User: A tryptophan on a helix stands out among the charged and nonpolar residues of this site, on a DUF4123 domain-containing protein from Enterobacterales.

The target is: MHHLTTEQLADIPAKRLYALVCGLQYERAFGRELSYDKETVLPLFNTFPDTQIAWAGPWLINIADMPEREDELIQLEQQFPAVSWLETRTDFTVLAAHLASLLNILLDDGQVALFRYYDPGVLHSINTILSEEQRAHFLMGIEQWHYRHNGEHFTLTPFDTVQEKR

The starting nanobody is: DVQLVESGGGSVQAGGSLRLSCAASGRTESLLLAAWFRQAPGKEREFVVAIFFDRGRKSYADSVKGRFTISVDNAKDTVYLQMNSLKPEDTAVYYCAAKGPNPPGLVDVLYWGLGTQVTVSS

Folding the sequences together gives this model.
């Protein structure tokens, strides 16, 4: 029987909580913008033409390092479809880069569209609209993705291909 | 779908003024924002100004702040760009853009007009 030592367990990265927040709805609710902070608050609009409106787009917030922000985001979640929560061992900036890379999709007519997955209503549809391969890529490096839709709680996981409650 | 048609471009001497219009048609009631961009010969398209329709919040590029004003006439579904104190470096094709959900609302689409020429001579 093999035993893991305390040192071996200490090398496993801790699972951390992040919030994905719609900046437009945050400003609507609180009368102020989210403020960039390199370590805790990152805008996901980082490419032309959206950089100039980044304040209004999706933001990733490192809740593990800003637990005081959690209560206001729970309040926002109750008012608008504007918040979802991610749990992962993935580094903050790596997670932000991954999420930002998912925003722009190419439509069949050649238009580039913004995938609104930061709206929980859209997020609720991903199993319907994404192929299994697209879903696996979408959830890469994300262990649990929690959101509310029509007053109910849901969780996406990378290997769950059936929407059954437990 | 949304269609955008710009008008009001032309030639003017430095220090002059022009007013651009952008008429929107189609499914305009769900648009989130409108914006103006411009592209000078041999340069990349650059941001000029945006307005968010929910509360009328405006954002201007530093190069045009104080000289340009964006406004909206909701009754006509038209966005305006008032350009005052024009400089030769304002010479460009000006594009209207708008962003809003495409049915069933899973994506936002960025719609572009065809552009209108503004020429500012010294």
């Amino acid at each position: 029987m093999h035993h893991l030592t305390t040192e071996q367990l200490a090398d496993i990265p801790a699972k951390r909580l992040y919030a994905l927040v719609c900046g437009l709805q945050y400003e609507r609710a609180f009368g102020r913008e989210l403020s960039y902070d390199k370590e805790t608050v990152l805008p996901l609009f980082n490419t032309f033409p959206d950089t100039q409106i980044a304040w209004a787009g999706p933001w990733l917030i490192n809740i593990a390092d800003m637990p005081e922000r959690e209560d206001e985001l729970i309040q926002l979640e109750q008012q608008f479809p504007a918040v979802s929560w991610l749990e992962t061992r993935t580094d903050f900036t790596v997670l932000a880069a991954h999420l930002a890379s998912l925003l722009n999709i190419l439509l069949d007519d050649g238009q580039v569209a913004l995938f609104r997955y930061y709206d929980p209503g859209v997020l609720h549809s991903i199993n319907t609209i994404l192929s299994e391969e697209q879903r696996a890529h979408f959830l890469m490096g994300i262990e649990q993705w929690h959101y509310r839709h029509n007053g109910e709680h849901f969780t996406l996981t990378p290997f769950d291909t059936v929407q059954e409650k437990r | 779908d949304v269609q955008l048609v710009e008008s009001g471009g032309g030639s003017v001497q430095a220090g002059g003024s022009l007013r651009l219009s952008c008429a929107a048609s189609g499914r305009t009631e769900s648009l989130l924002l409108a914006a103006w961009f411009r592209q000078a010969p041999g340069k990349e398209r650059e941001f000029v100004v945006a307005i968010f329709f929910d509360r009328g919040r405006k954002s201007y590029a530093d190069s045009v702040k104080g000289r340009f004003t964006i406004s909206v006439d909701n009754a006509k579904d038209t966005v305006y760009l008032q350009m005052n104190s024009l400089k030769p470096e304002d010479t460009a094709v000006y594009y209207c853009a708008a962003k809003g959900p495409n049915p069933p609302g899973l994506v936002d689409v960025l719609y572009w007009g065809l552009g209108t020429q503004v020429t500012v001579s010294s």

How should I read the trials?

Model: The structures and binding outcomes are all model predictions, so experiments might show something different. Each replacement is made in the working design, the best binder so far, and compared with it. Numbering is sequential along each chain.

User: The first trial is D108→Q in the binder's CDR3. D108 rests against target L114 and R116, with a backbone hydrogen bond to the former and a salt bridge to the latter. What happens to complex formation?

Model: It is predicted to be strongly disfavoured, so D108 stays. The variant has no reliable placement on the target. Glutamine is neutral, and losing the attraction to R116 is a plausible cause.

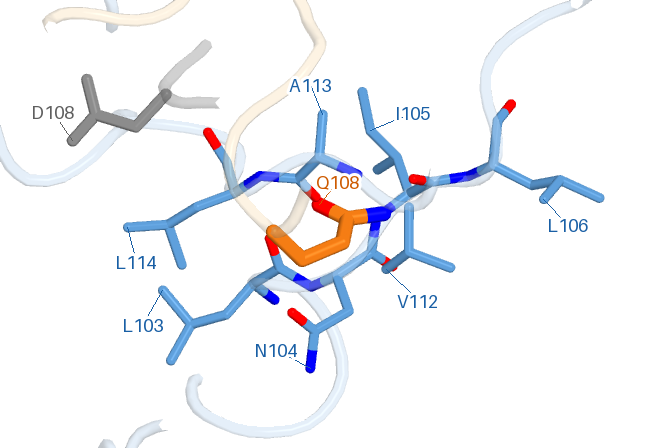
D108→Q is overlaid on the earlier pose near target A113 and L114, with the old side chain gray, the new one orange and target residues blue. Here and below, any dashes link polar atoms that lie close in one sampled model; the discussion ignores those that don't recur across predictions.

User: Binder G105 hydrogen-bonds through its backbone to target R116. How does G105→L compare with the working design?

Model: Binding is expected to be severely impaired, and glycine stays. No dependable bound arrangement emerges. A branched, nonpolar side chain may be hard to accommodate at this point in CDR3.

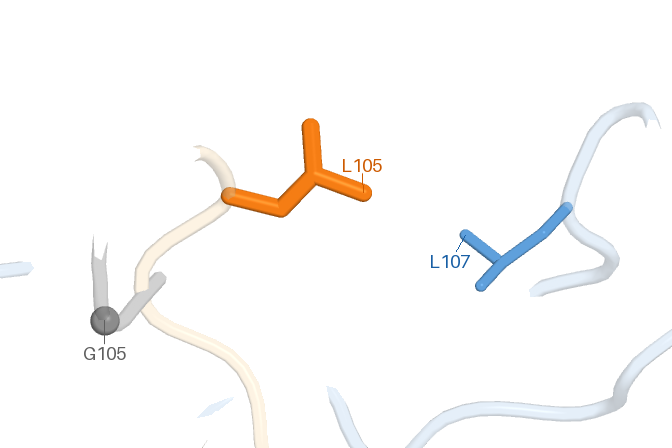
G105→L is overlaid on the earlier pose beside target L107.

User: Binder V109 only grazes target L107, Q111 and A113. Which way does V109→I push binding?

Model: Upward, in the prediction, and I109 joins the working design. It settles against target Q111 and A113. Its extra carbon probably helps it reach these strand residues while keeping valine's branched shape.

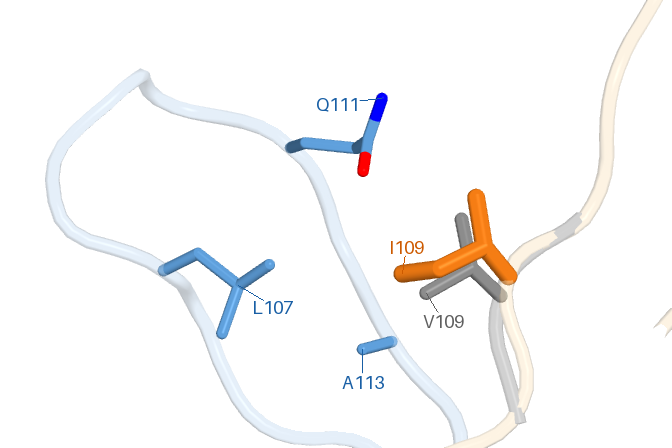
V109→I is shown with target L107, Q111 and A113.

User: In CDR2, binder S59 hydrogen-bonds to the target's tryptophan, W55. True or false: S59→F would outperform the working design.

Model: False, it is predicted to underperform badly, and serine stays. Phenylalanine lies against W55 but cannot make serine's hydrogen bond. The aromatic contact seems a poor substitute for a small polar partner.

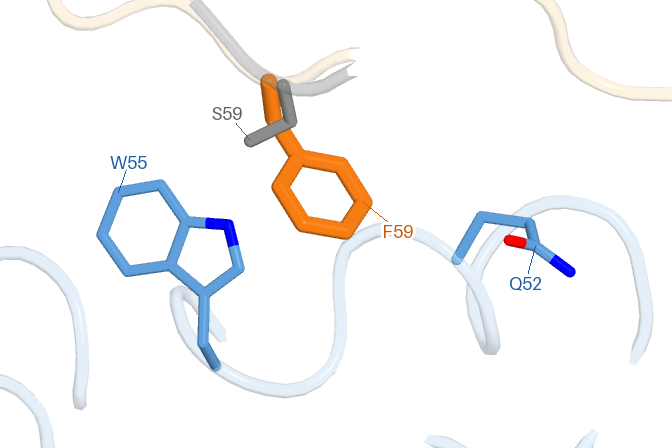
S59→F is shown with target Q52 and W55.

User: What does S59→Y, replacing that same partner of target W55, do to complex formation?

Model: It is predicted to be strongly disfavoured, so S59 remains. Tyrosine touches W55 without the hydrogen bond. Binder R57 gains packing against target E27, while binder I109 loses touch with target Q111. A hydroxyl alone is apparently insufficient, perhaps because the ring carries it too far out.

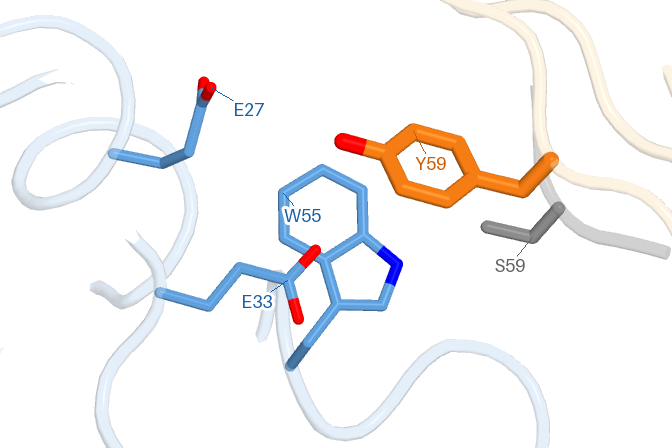
S59→Y is shown with target E27, E33 and W55.

User: In the working design, binder R57 forms salt bridges with target E27 and E33 and leans on W55. What is expected of R57→K?

Model: Binding is expected to improve, and K57 is carried forward. Lysine keeps both salt bridges and the W55 contact, so the contacts do not explain the gain.

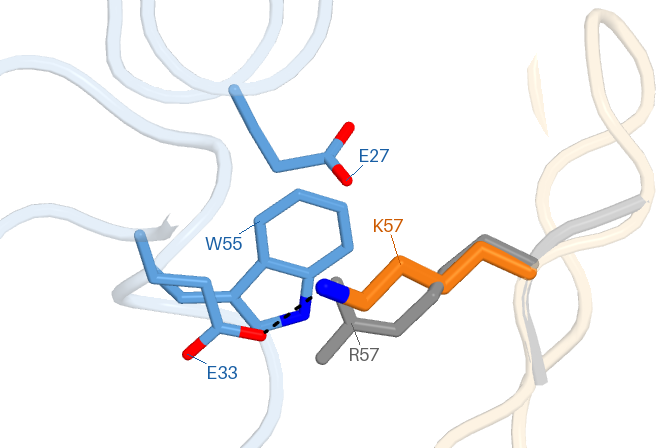
R57→K is shown with target E27, E33 and W55.

User: Binder L106 shares a backbone hydrogen bond with target R116 and nestles against V122 and I129. Where does L106→G send binding?

Model: Sharply downward, by prediction, so leucine stays. The backbone bond survives and binder V107 picks up target I105, but the contacts with V122 and I129 vanish. Having no side chain probably leaves this helical patch uncovered and may loosen the loop.

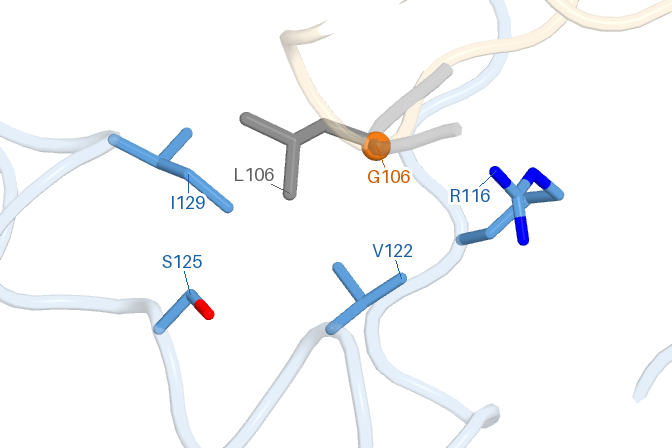
L106→G is shown with target R116, V122, S125 and I129.

User: G105→R replaces the binder glycine whose backbone bonds to target R116. True or false: it would beat the working design.

Model: False, the two are predicted to tie, and G105 stays. Arginine touches target L107 and forms a salt bridge with target D109, and binder W112 meets target F48. However, binder L106 loses its backbone bond to R116. The gains and losses may cancel.

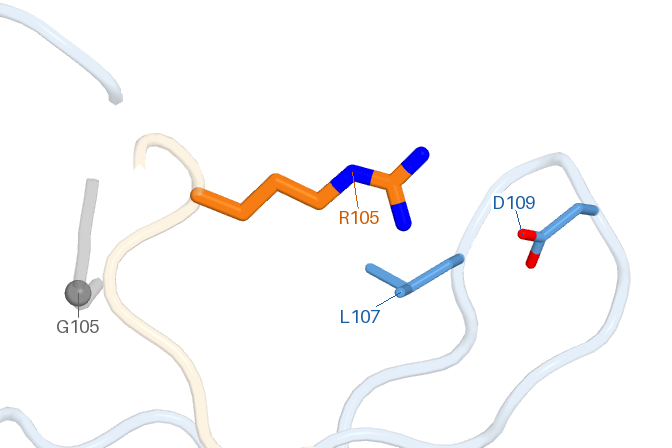
G105→R is shown with target L107 and D109, with the old binder overlaid on the new pose.

User: Binder D54, in CDR2, just brushes target L24. How does D54→S affect complex formation?

Model: It is predicted to be heavily disfavoured, so aspartate stays. Serine contacts target R28, and binder V107 gains target I105, which hardly explains the drop. Aspartate might support the loop's shape or charge balance.

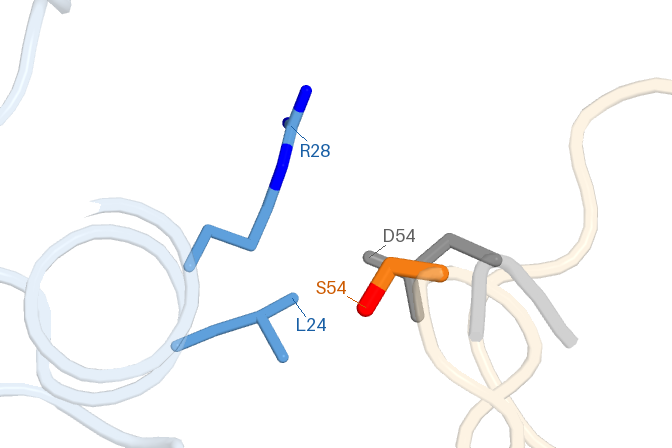
D54→S is shown with target L24 and R28.

User: Binder K57 pairs with target E27 and E33 and touches W55. How does K57→A compare with the working design?

Model: Expected binding is far poorer, and K57 is retained. The variant cannot be placed with confidence. Alanine lacks the reach and positive charge that lysine and arginine share, which the two glutamates probably call for.

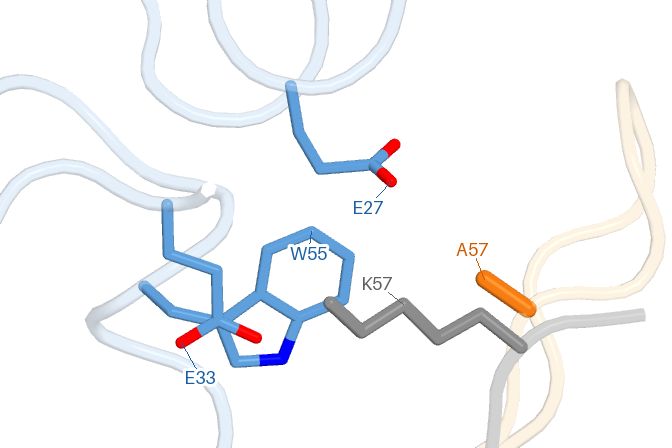
K57→A is shown with target E27, E33 and W55.

User: Binder D108 has its backbone bond to target L114 and its salt bridge to R116. In which direction does D108→P move binding?

Model: Steeply downward in the prediction, with no trustworthy pose, so D108 stays. Proline lacks both the charge and a backbone NH to donate. Since glutamine keeps that NH and also fares badly, the missing carboxylate may be the common cause.

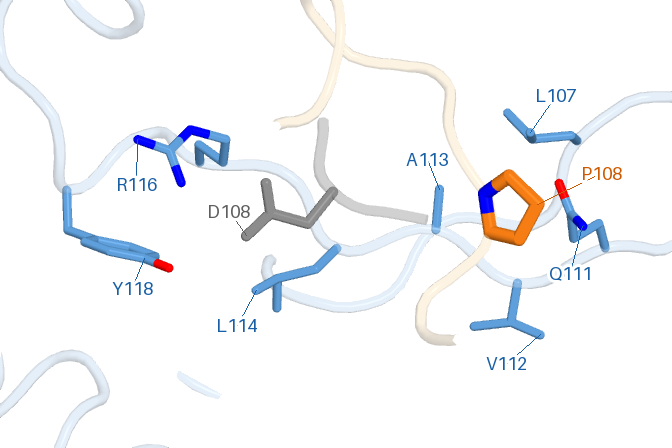
D108→P is overlaid on the earlier pose near target A113, L114 and R116.

User: Binder P101, in CDR3, has no lasting contact with the target. True or false: P101→I would outperform the working design.

Model: False, the prediction is a tie, and proline stays. Isoleucine reaches target R116, but this added contact apparently brings little net benefit.

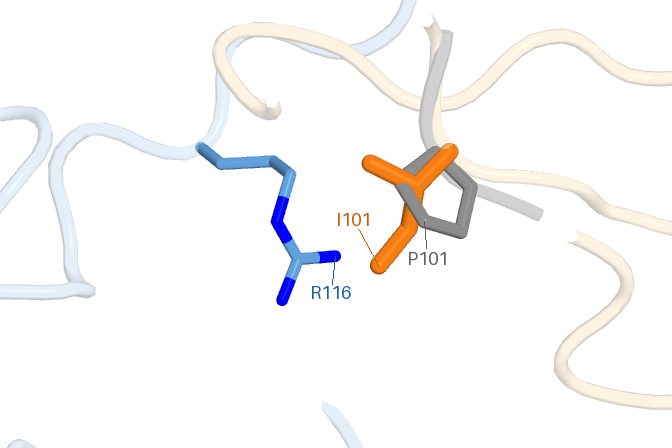
P101→I is shown with target R116.

User: In CDR1, binder L33 lightly touches target I53. What does L33→K mean for complex formation?

Model: It is predicted to be strongly disfavoured, and leucine stays. The variant's position on the target is uncertain. A charge beside nonpolar I53 may be costly to bury, or the leucine may help support the binder's own loops.

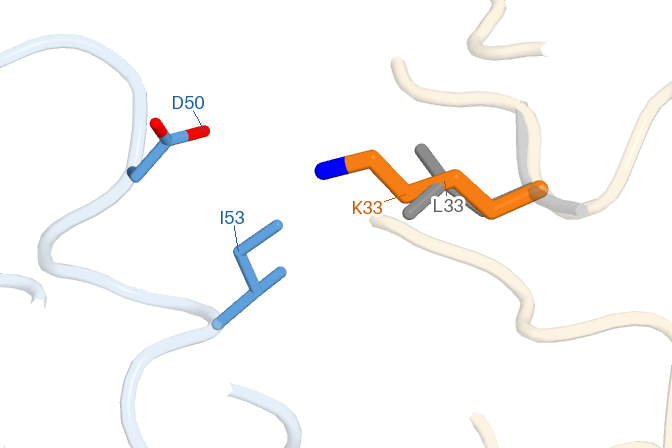
L33→K is overlaid on the earlier pose near target D50 and I53.

User: D54→P replaces the binder aspartate that skims target L24. What is expected relative to the working design?

Model: Much weaker predicted binding, so D54 remains. Proline sits against L24, and binder R55 and K57 add packing against the target's glutamates. Yet K57 loses its salt bridge to target E27, and binder V107 loses target F115. Together with the serine result, this suggests that aspartate matters indirectly.

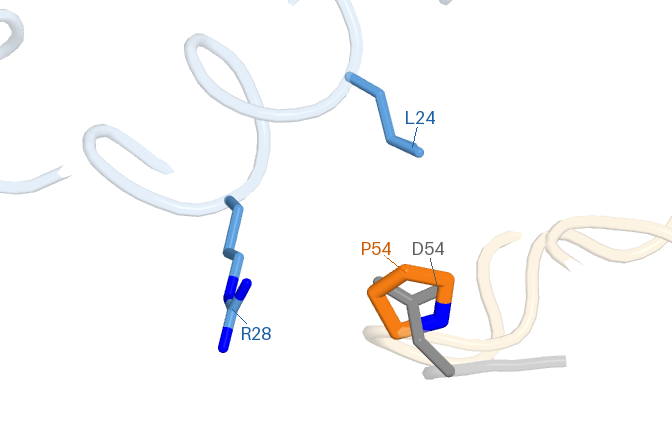
D54→P is shown with target L24 and R28.

User: Binder L106 touches target V122 and I129 and bonds to the backbone of R116. Which way does L106→Y push binding?

Model: Predicted binding stays about where it is, and leucine is kept. Tyrosine preserves those contacts and adds target S125. The patch seems to accept a larger side chain without rewarding it.

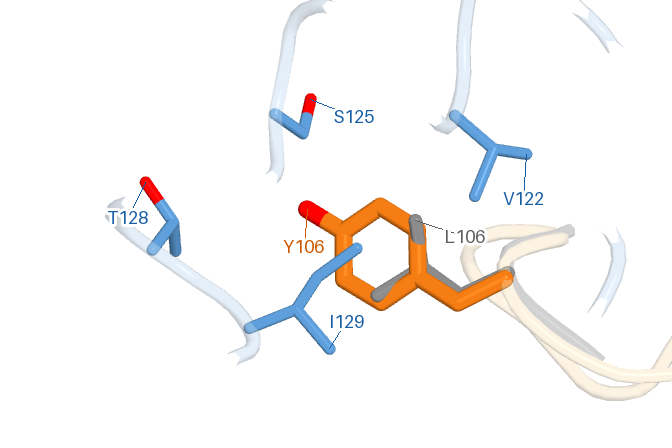
L106→Y is shown with target V122, S125, T128 and I129.

User: Binder R55, in CDR2, forms a salt bridge with target E27. True or false: R55→M would beat the working design.

Model: False, it is predicted to fall far short, so arginine stays. Methionine lies against target R28, and the salt bridge is gone. Binder V107 gains target I105, while binder I109 loses target A113. A long neutral chain probably cannot replace the charge facing E27.

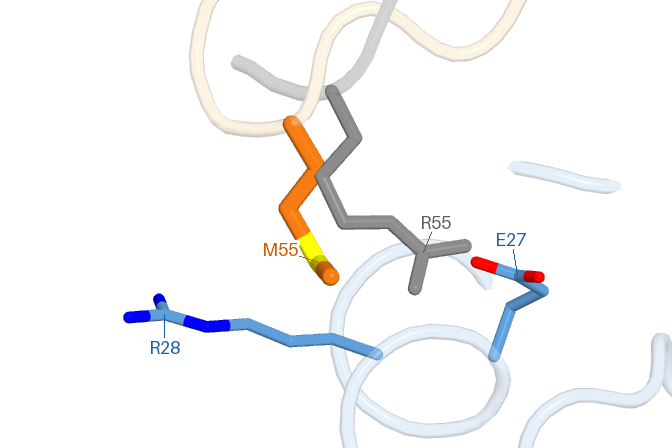
R55→M is shown with target E27 and R28.

User: Binder K99, in CDR3, forms a salt bridge with target D50. What does K99→R do to complex formation?

Model: It is predicted to be favoured, and R99 enters the working design. Arginine keeps the bridge and also reaches target L114, while binder W112 gains contact with target F48. Its longer side chain and flat charged end may let it pair with D50 and pack at once.

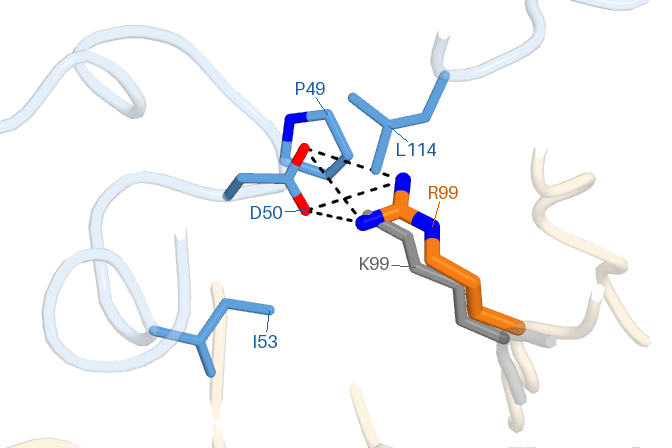
K99→R is shown with target P49, D50, I53 and L114.

User: L106→D replaces the binder leucine that contacts target V122, I129 and the R116 backbone. How does it compare with the working design?

Model: Binding is expected to be comparable, and L106 stays. Aspartate keeps only the I129 contact, so the contacts do not readily explain the tie. Leucine, tyrosine and aspartate all reach I129 whereas glycine does not, suggesting that having a side chain here matters more than its chemistry.

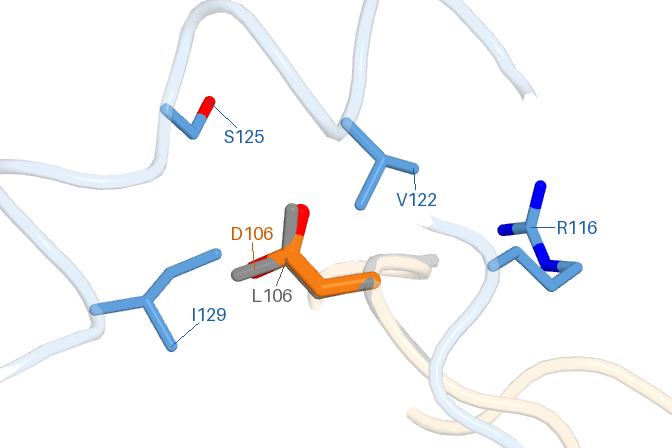
L106→D is shown with target R116, V122, S125 and I129.

User: Which design is best overall?

Model: The one carrying R57→K/K99→R/V109→I. It is predicted to bind far better than the starting nanobody, and its interface is modelled with confidence.

Its sequence is: DVQLVESGGGSVQAGGSLRLSCAASGRTESLLLAAWFRQAPGKEREFVVAIFFDRGKKSYADSVKGRFTISVDNAKDTVYLQMNSLKPEDTAVYYCAARGPNPPGLVDILYWGLGTQVTVSS

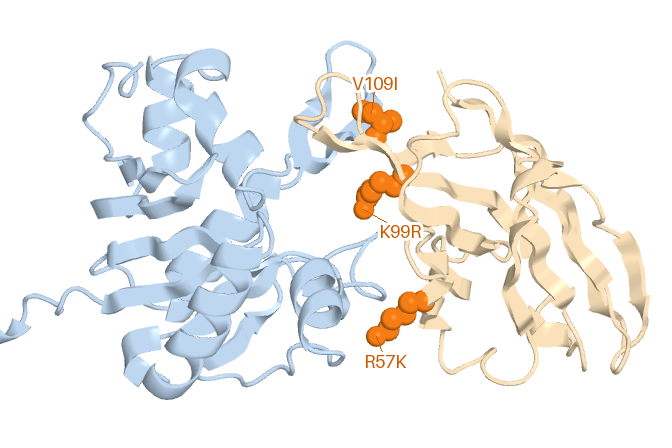
The whole final complex is shown with the target pale blue, the binder pale orange and the side chains of R57→K/K99→R/V109→I as orange spheres.

User: What does this target want from a binder?

Model: The predictions favour matched charges: positive side chains at binder positions 55 and 57 facing target E27 and E33, arginine at 99 facing target D50, and aspartate at 108 facing target R116. Lysine does better at 57 and arginine at 99, so the two are worth comparing at each site. Beside target W55, they favour a small hydrogen-bonding serine at binder position 59.

In CDR3, binder G105, L106 and D108 make backbone bonds to target L114 and R116, while V107 and the preferred isoleucine at 109 cover the strand around target A113. Position 106 seems to need a side chain but accepts quite different ones. Binder F37, R45, F47, F52, L110 and W112 add packing along the target stretch from F48 to A56, though no trial tests them.

The predictions argue against removing the charge at binder positions 55, 57 or 108, and against aromatic rings at 59, leucine at 105 or glycine at 106. They also favour keeping binder L33 and D54, where every replacement tried is costly despite how little those residues touch the target.